The target is a BACON domain-containing protein from Bacteroides; the sequence here may cover just one domain of it.

Target sequence: MTVAPSSLNFTSAADNTGKTITATTKESAVSASSTETWCKTSVSGKVVTVKVIENSGASARTATVNISTASEFGSVKVTQEGTTI

Starting nanobody sequence: QVQLQESGGGLVQAGGSLRLSCAASGRTDSLHVMGWFRQAPGKEREFVAAININVGETKYVDSVKGRFTISRDNSKNTVYLEMNSLKPEDTAVYYCGAVALNGTFTGRVGSMNYWGQGTQVTVSS

Folding the sequences together gives this model.
């Protein structure tokens, strides 16, 4: 399996449209999860959509989106910027 | 770079148990998956078990399901393989392997970015 892109970057604002990750695999299905509650995932076919809630904190925050199949593991790093005063 | 060090191998009677350990050192924050492969004499190295060290999701080869358990201790950068109900056919050199964050685990030898030196497990009848 390959996943693309290997990282996603978001501004501090919420992103309810989301950004996508495409998994290329011979397996019939993919699943996704996020290490952080502010970083939300959904799956349609082999495309993972990543949405984020607003980061009201001053510091950037990171999450990992884990993508798996019956036999495979992949991951994507997600960074969301903090709010500048 | 990442270094992997296996321990816990040895000689055990059939039906017995062993616990293997694999300690990772170096750039361990760059790892995604850790796992175990084994190679019996005259055979290809085969997948045994793997764990996604970020979320704890596991995968096993069918021949060890219900007998072997892979687990992690992220505070020690270590994974364990608890092997129960051991059979003579489990006799092999057991290798720890790891996949970097930008890599993908596929269950194939070629998907692993790092390898340990191996530890011998011998199960006597």
């Amino acid at each position: 399996m390959t996943v693309a892109p290997s990282s996603l970057n978001f501004t501090s604002a919420a992103d309810n449209t989301g950004k996508t990750i495409t998994a290329t695999t011979k397996e019939s299905a993919v699943s996704a999860s996020s290490t952080e509650t502010w970083c939300k995932t959904s799956v349609s076919g082999k495309v993972v959509t990543v949405k984020v809630i607003e980061n009201s904190g001053a510091s950037a925050r990171t999450a990992t989106v884990n993508i798996s199949t019956a036999s495979e593991f992949g991951s994507v790093k997600v960074t969301q910027e903090g709010t500048t005063i | 770079q990442v270094q992997l060090q296996e321990s816990g191998g040895g000689l055990v009677q059939a039906g017995g148990s062993l616990r293997l350990s694999c300690a990772a050192s170096g750039r361990t924050d760059s790892l995604h998956v850790m796992g175990w492969f084994r190679q019996a004499p005259g055979k290809e190295r085969e997948f045994v078990a793997a764990i996604n060290i970020n979320v704890g999701e596991t995968k096993y080869v069918d021949s060890v399901k219900g007998r072997f358990t892979i687990s992690r201790d992220n505070s020690k950068n270590t994974v364990y393989l608890e092997m129960n109900s051991l059979k003579p056919e489990d006799t092999a050199v057991y290798y720890c392997g790891a996949v970097a964050l930008n890599g993908t685990f596929t269950g194939r030898v070629g998907s692993m970015n790092y390898w340990g030196q191996g530890t011998q497990v011998t199960v006597s009848s």

The site includes the target's strand residues Asn66, Ser68 and Phe73 to Ser75, the loop from Thr69 to Glu72, and Met1 at the chain's start. Nothing here is measured: structures and binding effects alike are computed predictions.

Each candidate makes one edit to the baseline, the best nanobody so far. Residues are numbered sequentially along each chain, with no antibody numbering scheme, and CDR1 to CDR3 are the nanobody's binding loops.

## Thr104 to Ser

If the baseline acquires Thr104 to Ser in CDR3, which way does predicted binding move? Probably nowhere, so the baseline stays. Threonine rests against the target's Met1, whereas serine, a methyl group smaller, hydrogen-bonds to that residue's backbone. The two contacts seem a roughly even trade.

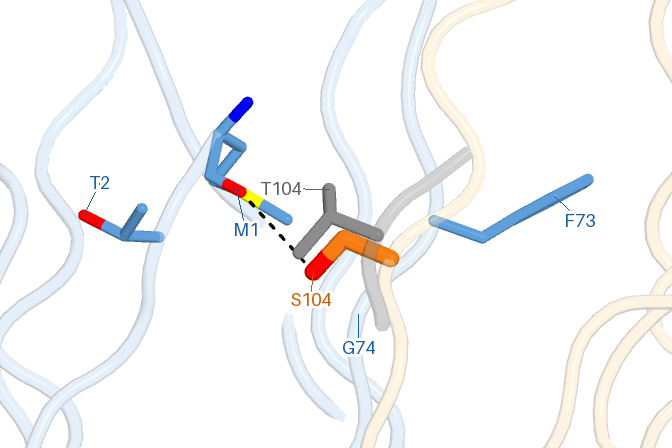
Thr104 to Ser near the target's Met1, Thr2, Phe73 and Gly74, with the old side chain gray, the new one orange and target residues blue. The close-ups each come from a single predicted structure, whose polar contacts are dashed; the discussion ignores those that don't recur across predictions.

## Asn102 to Thr

Does Asn102 to Thr in CDR3 help or harm predicted binding? It helps, and this candidate becomes the baseline. Neither residue keeps a steady hold on the target, so contacts do not explain the gain. Threonine's branched side chain might favor a useful loop shape.

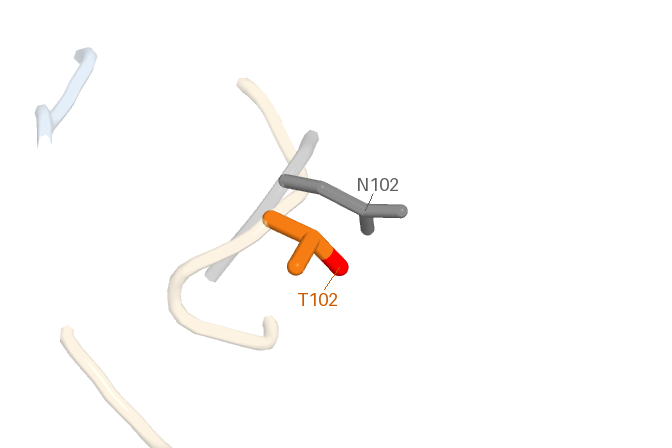
Asn102 to Thr, with no target residue close enough to be drawn.

## Thr104 to Ile

Would you regret ordering Thr104 to Ile? Not really: predicted binding is about unchanged, and threonine stays. Isoleucine replaces the hydroxyl with hydrocarbon but leans on the same target residue, Met1, without finding another partner.

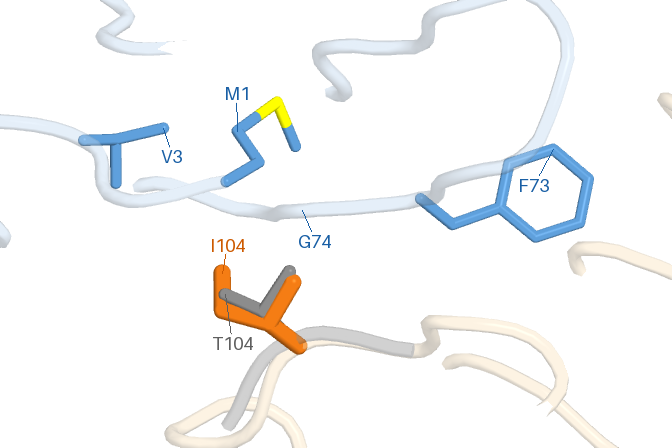
Thr104 to Ile beside the target's Met1, Val3, Phe73 and Gly74.

## Thr104 to Leu

Suppose the baseline takes Thr104 to Leu: where does binding go? Sharply downward, by prediction, and the edit is dropped. Threonine's contact with the target's Met1 gives way to a complex that cannot be modelled reliably. Leucine is as large and greasy as isoleucine but branches one carbon farther out, which suggests that shape matters here.

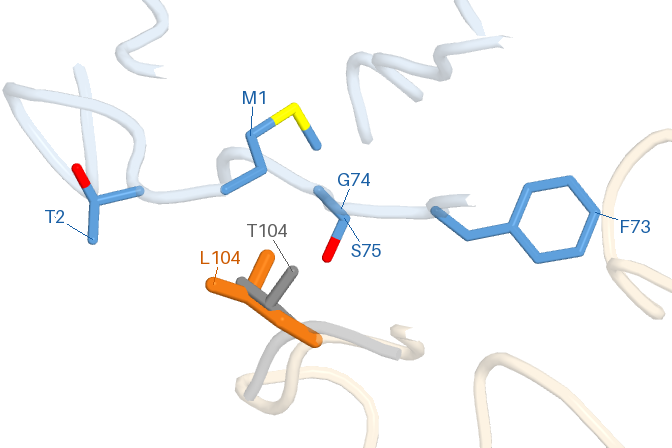
Thr104 to Leu beside the target's Met1, Thr2 and Phe73 to Ser75.

## Lys59 to Phe

Is Lys59 to Phe in CDR2 a help or a harm? A severe harm to predicted binding, so lysine stays. Lysine lies along the target's Ala70 to Phe73 and hydrogen-bonds to the backbone of Thr69 and Ala70. With phenylalanine, no trustworthy pose emerges. A rigid ring cannot donate those bonds, which probably anchor the nanobody to this loop.

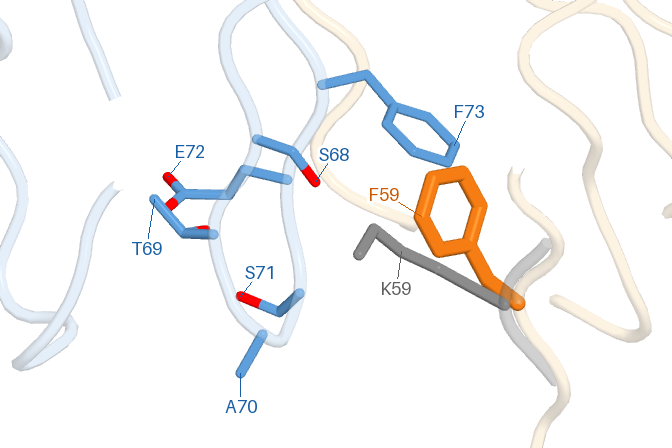
Lys59 to Phe, laid onto the earlier design's pose, beside the target's Ser68 to Phe73.

## Asn54 to Leu

Is Asn54 to Leu in CDR2 an order you would regret? No, it improves predicted binding and enters the baseline. Asparagine only grazes the target's Thr35, Thr64 and Asn66, while leucine settles against both threonines, whose methyl groups plausibly suit a nonpolar partner. Two hydrogen bonds also appear and may contribute: nanobody His32 to target Asn66, and nanobody Lys59 to target Ser68.

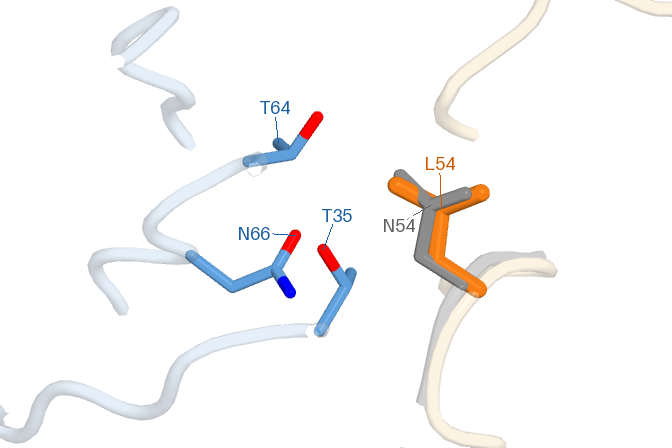
Asn54 to Leu beside the target's Thr35, Thr64 and Asn66.

## Glu57 to Asp

With Glu57 to Asp in CDR2, which direction would binding take? It is predicted to stay about flat, and glutamate remains. The shorter aspartate still touches the target's Phe73 but loses the hydrogen bond to Ser68, as does the nanobody's Lys59. Those bonds to Ser68 therefore look dispensable.

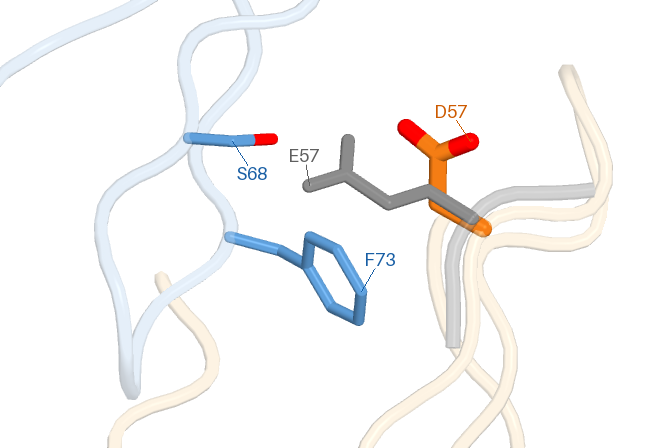
Glu57 to Asp beside the target's Ser68 and Phe73.

## Phe105 to Leu

Plainly, does Phe105 to Leu in CDR3 help or harm? It badly harms predicted binding and is discarded. Phenylalanine sits against the target's Phe73, and their backbones share a hydrogen bond; the leucine candidate has no dependable placement. Leucine could in principle make the same backbone bond, so the broad aromatic ring is likely what holds this arrangement together.

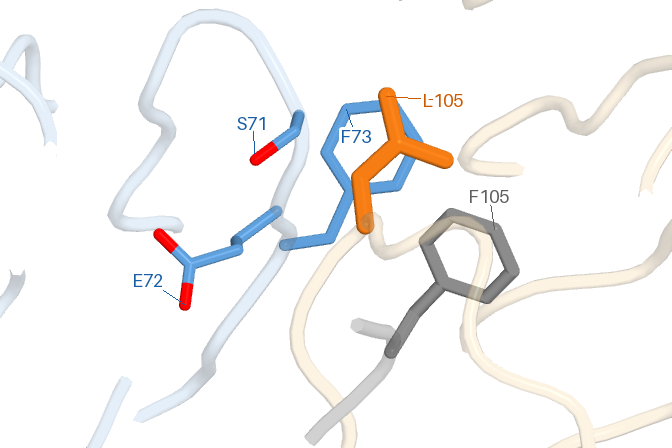
Phe105 to Leu, laid onto the earlier design's pose, beside the target's Ser71, Glu72 and Phe73.

## His32 to Tyr

Would ordering His32 to Tyr in CDR1 bring regret? No, predicted binding improves, and tyrosine is carried forward. Both rings cover the target's Phe73, Gly74 and Ser75, but histidine's hydrogen bond to Asn66 is exchanged for one to the Gly74 backbone. The nanobody's Leu101 also loses its backbone bond to target Ser75. Glycine leaves the strand's surface open, and the larger ring may fill that space better.

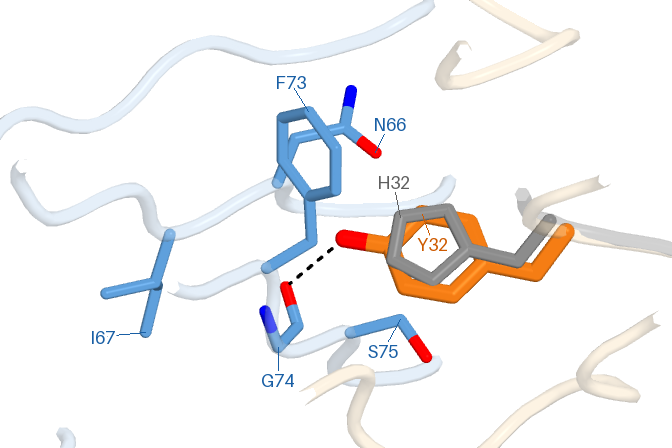
His32 to Tyr beside the target's Asn66, Ile67 and Phe73 to Ser75.

## Thr104 to Asp

If the baseline acquires Thr104 to Asp, how does predicted binding move? Far downward, so threonine stays. Threonine's packing against the target's Met1 becomes a faint brush with Met1 to Val3 and Phe73 to Ser75. The nanobody's Tyr32 loses its Phe73 contact and its Gly74 bond, although Leu101 regains its bond to Ser75. Charge probably suits this largely nonpolar spot poorly, and aspartate also branches at the same carbon as leucine.

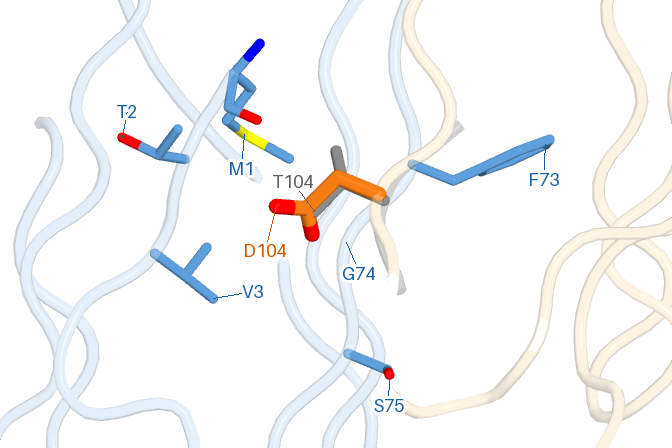
Thr104 to Asp beside the target's Met1 to Val3 and Phe73 to Ser75.

## Lys59 to Asp

Does Lys59 to Asp help or harm? It greatly harms predicted binding and is set aside. Lysine's grip on the target's Thr69 to Phe73 is replaced by no credible pose. Like phenylalanine, aspartate lacks a long arm ending in a hydrogen-bond donor, the likely requirement here. Its negative charge may also be repelled by the target's Glu72.

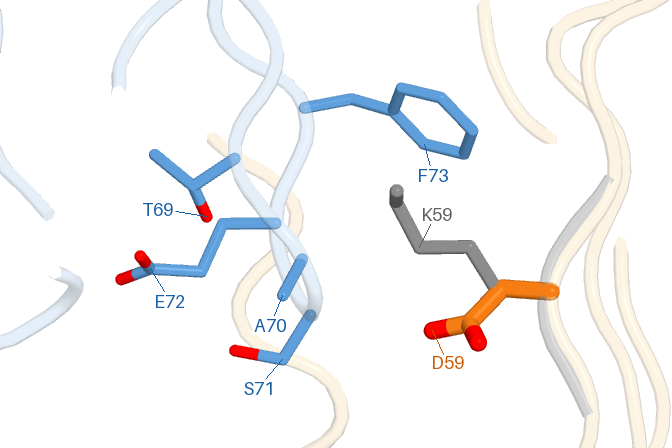
Lys59 to Asp, laid onto the earlier design's pose, beside the target's Thr69 to Phe73.

## Tyr32 to Gln

Is Tyr32 to Gln something you would regret ordering? Probably: predicted binding worsens, and tyrosine stays. Of tyrosine's three target partners, glutamine packs against only Gly74, and it hydrogen-bonds to Ser75 instead of the Gly74 backbone. The nanobody's Leu101 recovers its own bond to Ser75, but these polar contacts apparently cannot replace the ring.

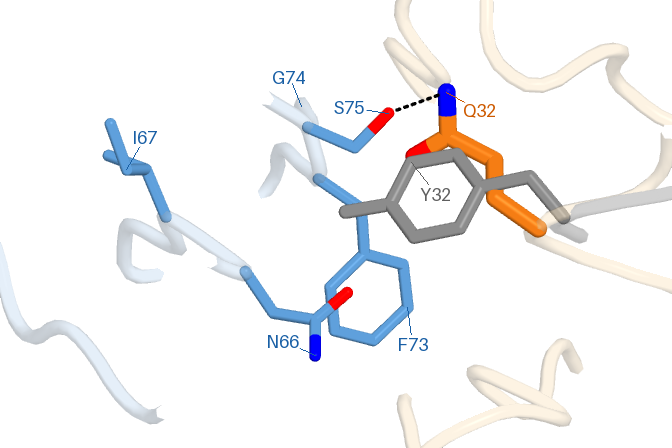
Tyr32 to Gln beside the target's Asn66, Ile67 and Phe73 to Ser75.

## Tyr32 to Val

Given Tyr32 to Val, where would binding head? Steeply downward in the prediction, so the baseline holds. Tyrosine spans the target's Phe73 to Ser75, while valine scarcely reaches Ser75. New packing between nanobody Leu101 and target Lys77 does not compensate. Being nonpolar seems insufficient without reach and a flat face.

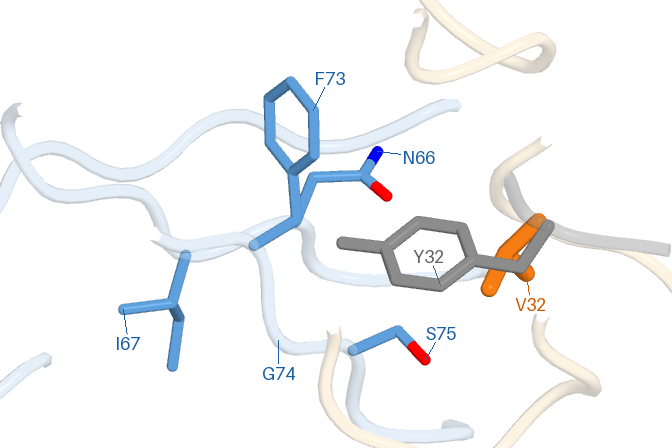
Tyr32 to Val beside the target's Asn66, Ile67 and Phe73 to Ser75.

## Asn52 to Leu

Does predicted binding gain or suffer from Asn52 to Leu in CDR2? It suffers heavily, and asparagine is kept. Asparagine nestles against the target's Phe73, whereas leucine leaves the docking uncertain. The starting design shows this asparagine can also hydrogen-bond to target Asn66, so the position may need a compact polar group even beside an aromatic ring.

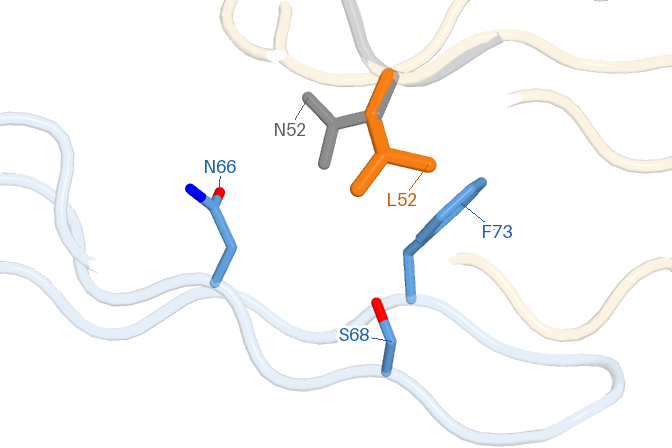
Asn52 to Leu, laid onto the earlier design's pose, beside the target's Asn66, Ser68 and Phe73.

## Thr104 to Ile

Would you regret ordering Thr104 to Ile on the present baseline? No, it improves predicted binding and is adopted. Threonine touches only the target's Met1, while isoleucine now reaches Val3 too, a natural nonpolar partner. The same edit made little difference before the nanobody gained Leu54 and Tyr32. These may have shifted the fit, though neither is singled out as the cause.

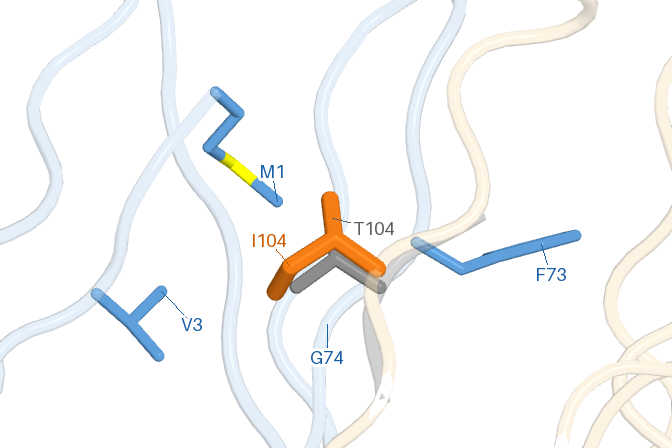
Thr104 to Ile beside the target's Met1, Val3, Phe73 and Gly74.

## Leu54 to Pro

If the baseline takes Leu54 to Pro, which way does binding go? Far downward, as modelled, so leucine stays. Proline barely meets the target's Thr35 and Thr64, where leucine packs. The nanobody's Tyr32 swaps its hydrogen bond, by now to the target's Phe73 backbone, for one to Asn66, and nanobody Val55 comes against Asn66. Proline probably lacks the reach and may also bend CDR2.

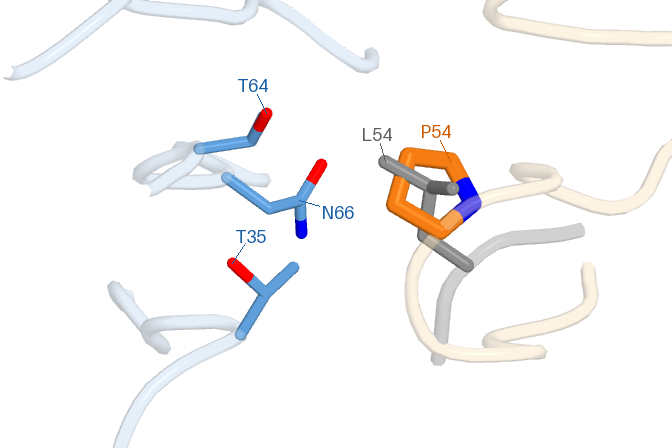
Leu54 to Pro beside the target's Thr35, Thr64 and Asn66.

## Asn52 to Arg

Does Asn52 to Arg help or harm? It severely harms predicted binding and is not kept. In this baseline asparagine hydrogen-bonds to the target's Asn66 and touches Phe73; arginine yields no convincing pose. Arginine can donate hydrogen bonds but is long and charged. Together with the leucine result, this suggests a tight space suited to a small, neutral, polar side chain.

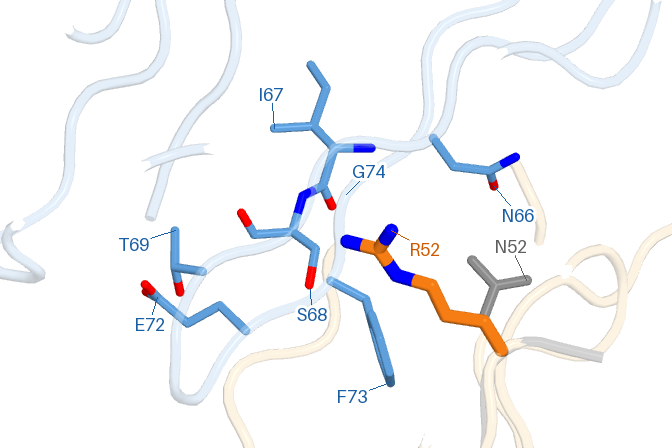
Asn52 to Arg, laid onto the earlier design's pose, beside the target's Asn66 to Thr69 and Glu72 to Gly74.

## Tyr32 to Asp

Is Tyr32 to Asp an order you would regret? Probably, since predicted binding is much worse, and tyrosine remains. Tyrosine covers the target's Phe73 to Ser75 and bonds to the Phe73 backbone, while the aspartate candidate cannot be placed with confidence. Short and charged, it seems an even poorer substitute for a ring than glutamine.

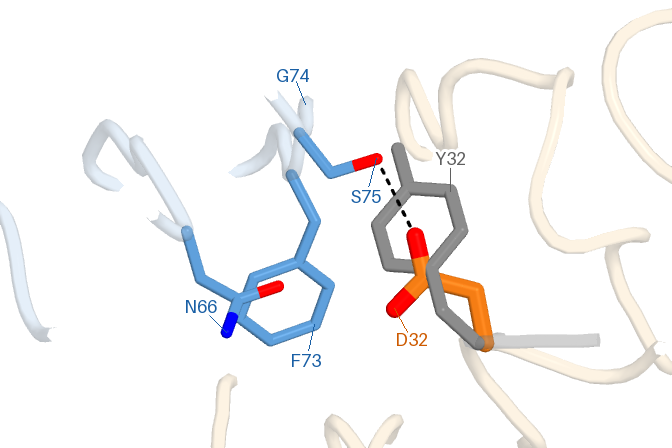
Tyr32 to Asp, laid onto the earlier design's pose, beside the target's Asn66 and Phe73 to Ser75.

## What this target wants

The best design carries His32 to Tyr, Asn54 to Leu, Asn102 to Thr and Thr104 to Ile. It is predicted to bind far better than the start, with a confidently modelled interface.

Final sequence: QVQLQESGGGLVQAGGSLRLSCAASGRTDSLYVMGWFRQAPGKEREFVAAINILVGETKYVDSVKGRFTISRDNSKNTVYLEMNSLKPEDTAVYYCGAVALTGIFTGRVGSMNYWGQGTQVTVSS

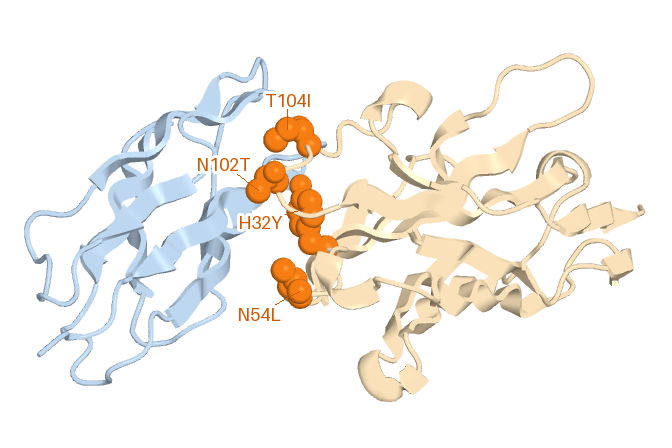
The whole final complex, with the target pale blue, the nanobody pale orange and the side chains that differ from the start as orange spheres.

The predictions favor surrounding the target's Phe73, which the nanobody's Tyr32, Val33, Asn52, Glu57, Lys59 and Phe105 all touch. They favor aromatic rings at nanobody positions 32 and 105, a compact neutral amide at 52, and lysine's long donor arm at 59 for the backbone of the target's loop. Position 57 accepts either acidic residue, and Val33 is untested.

At the edges, they favor nonpolar side chains of suitable shape: Leu54 against the target's Thr35 and Thr64, and Ile104 against Met1 and Val3, the latter a gain only once Leu54 and Tyr32 are present. They also favor the nanobody's Thr102, which bonds through its backbone to target Ser75 in the final model, though not when first introduced.

They argue against giving up the ring at nanobody position 32 or 105, replacing Lys59 with a ring or an acid, leucine or arginine at 52, proline at 54, and leucine or aspartate at 104.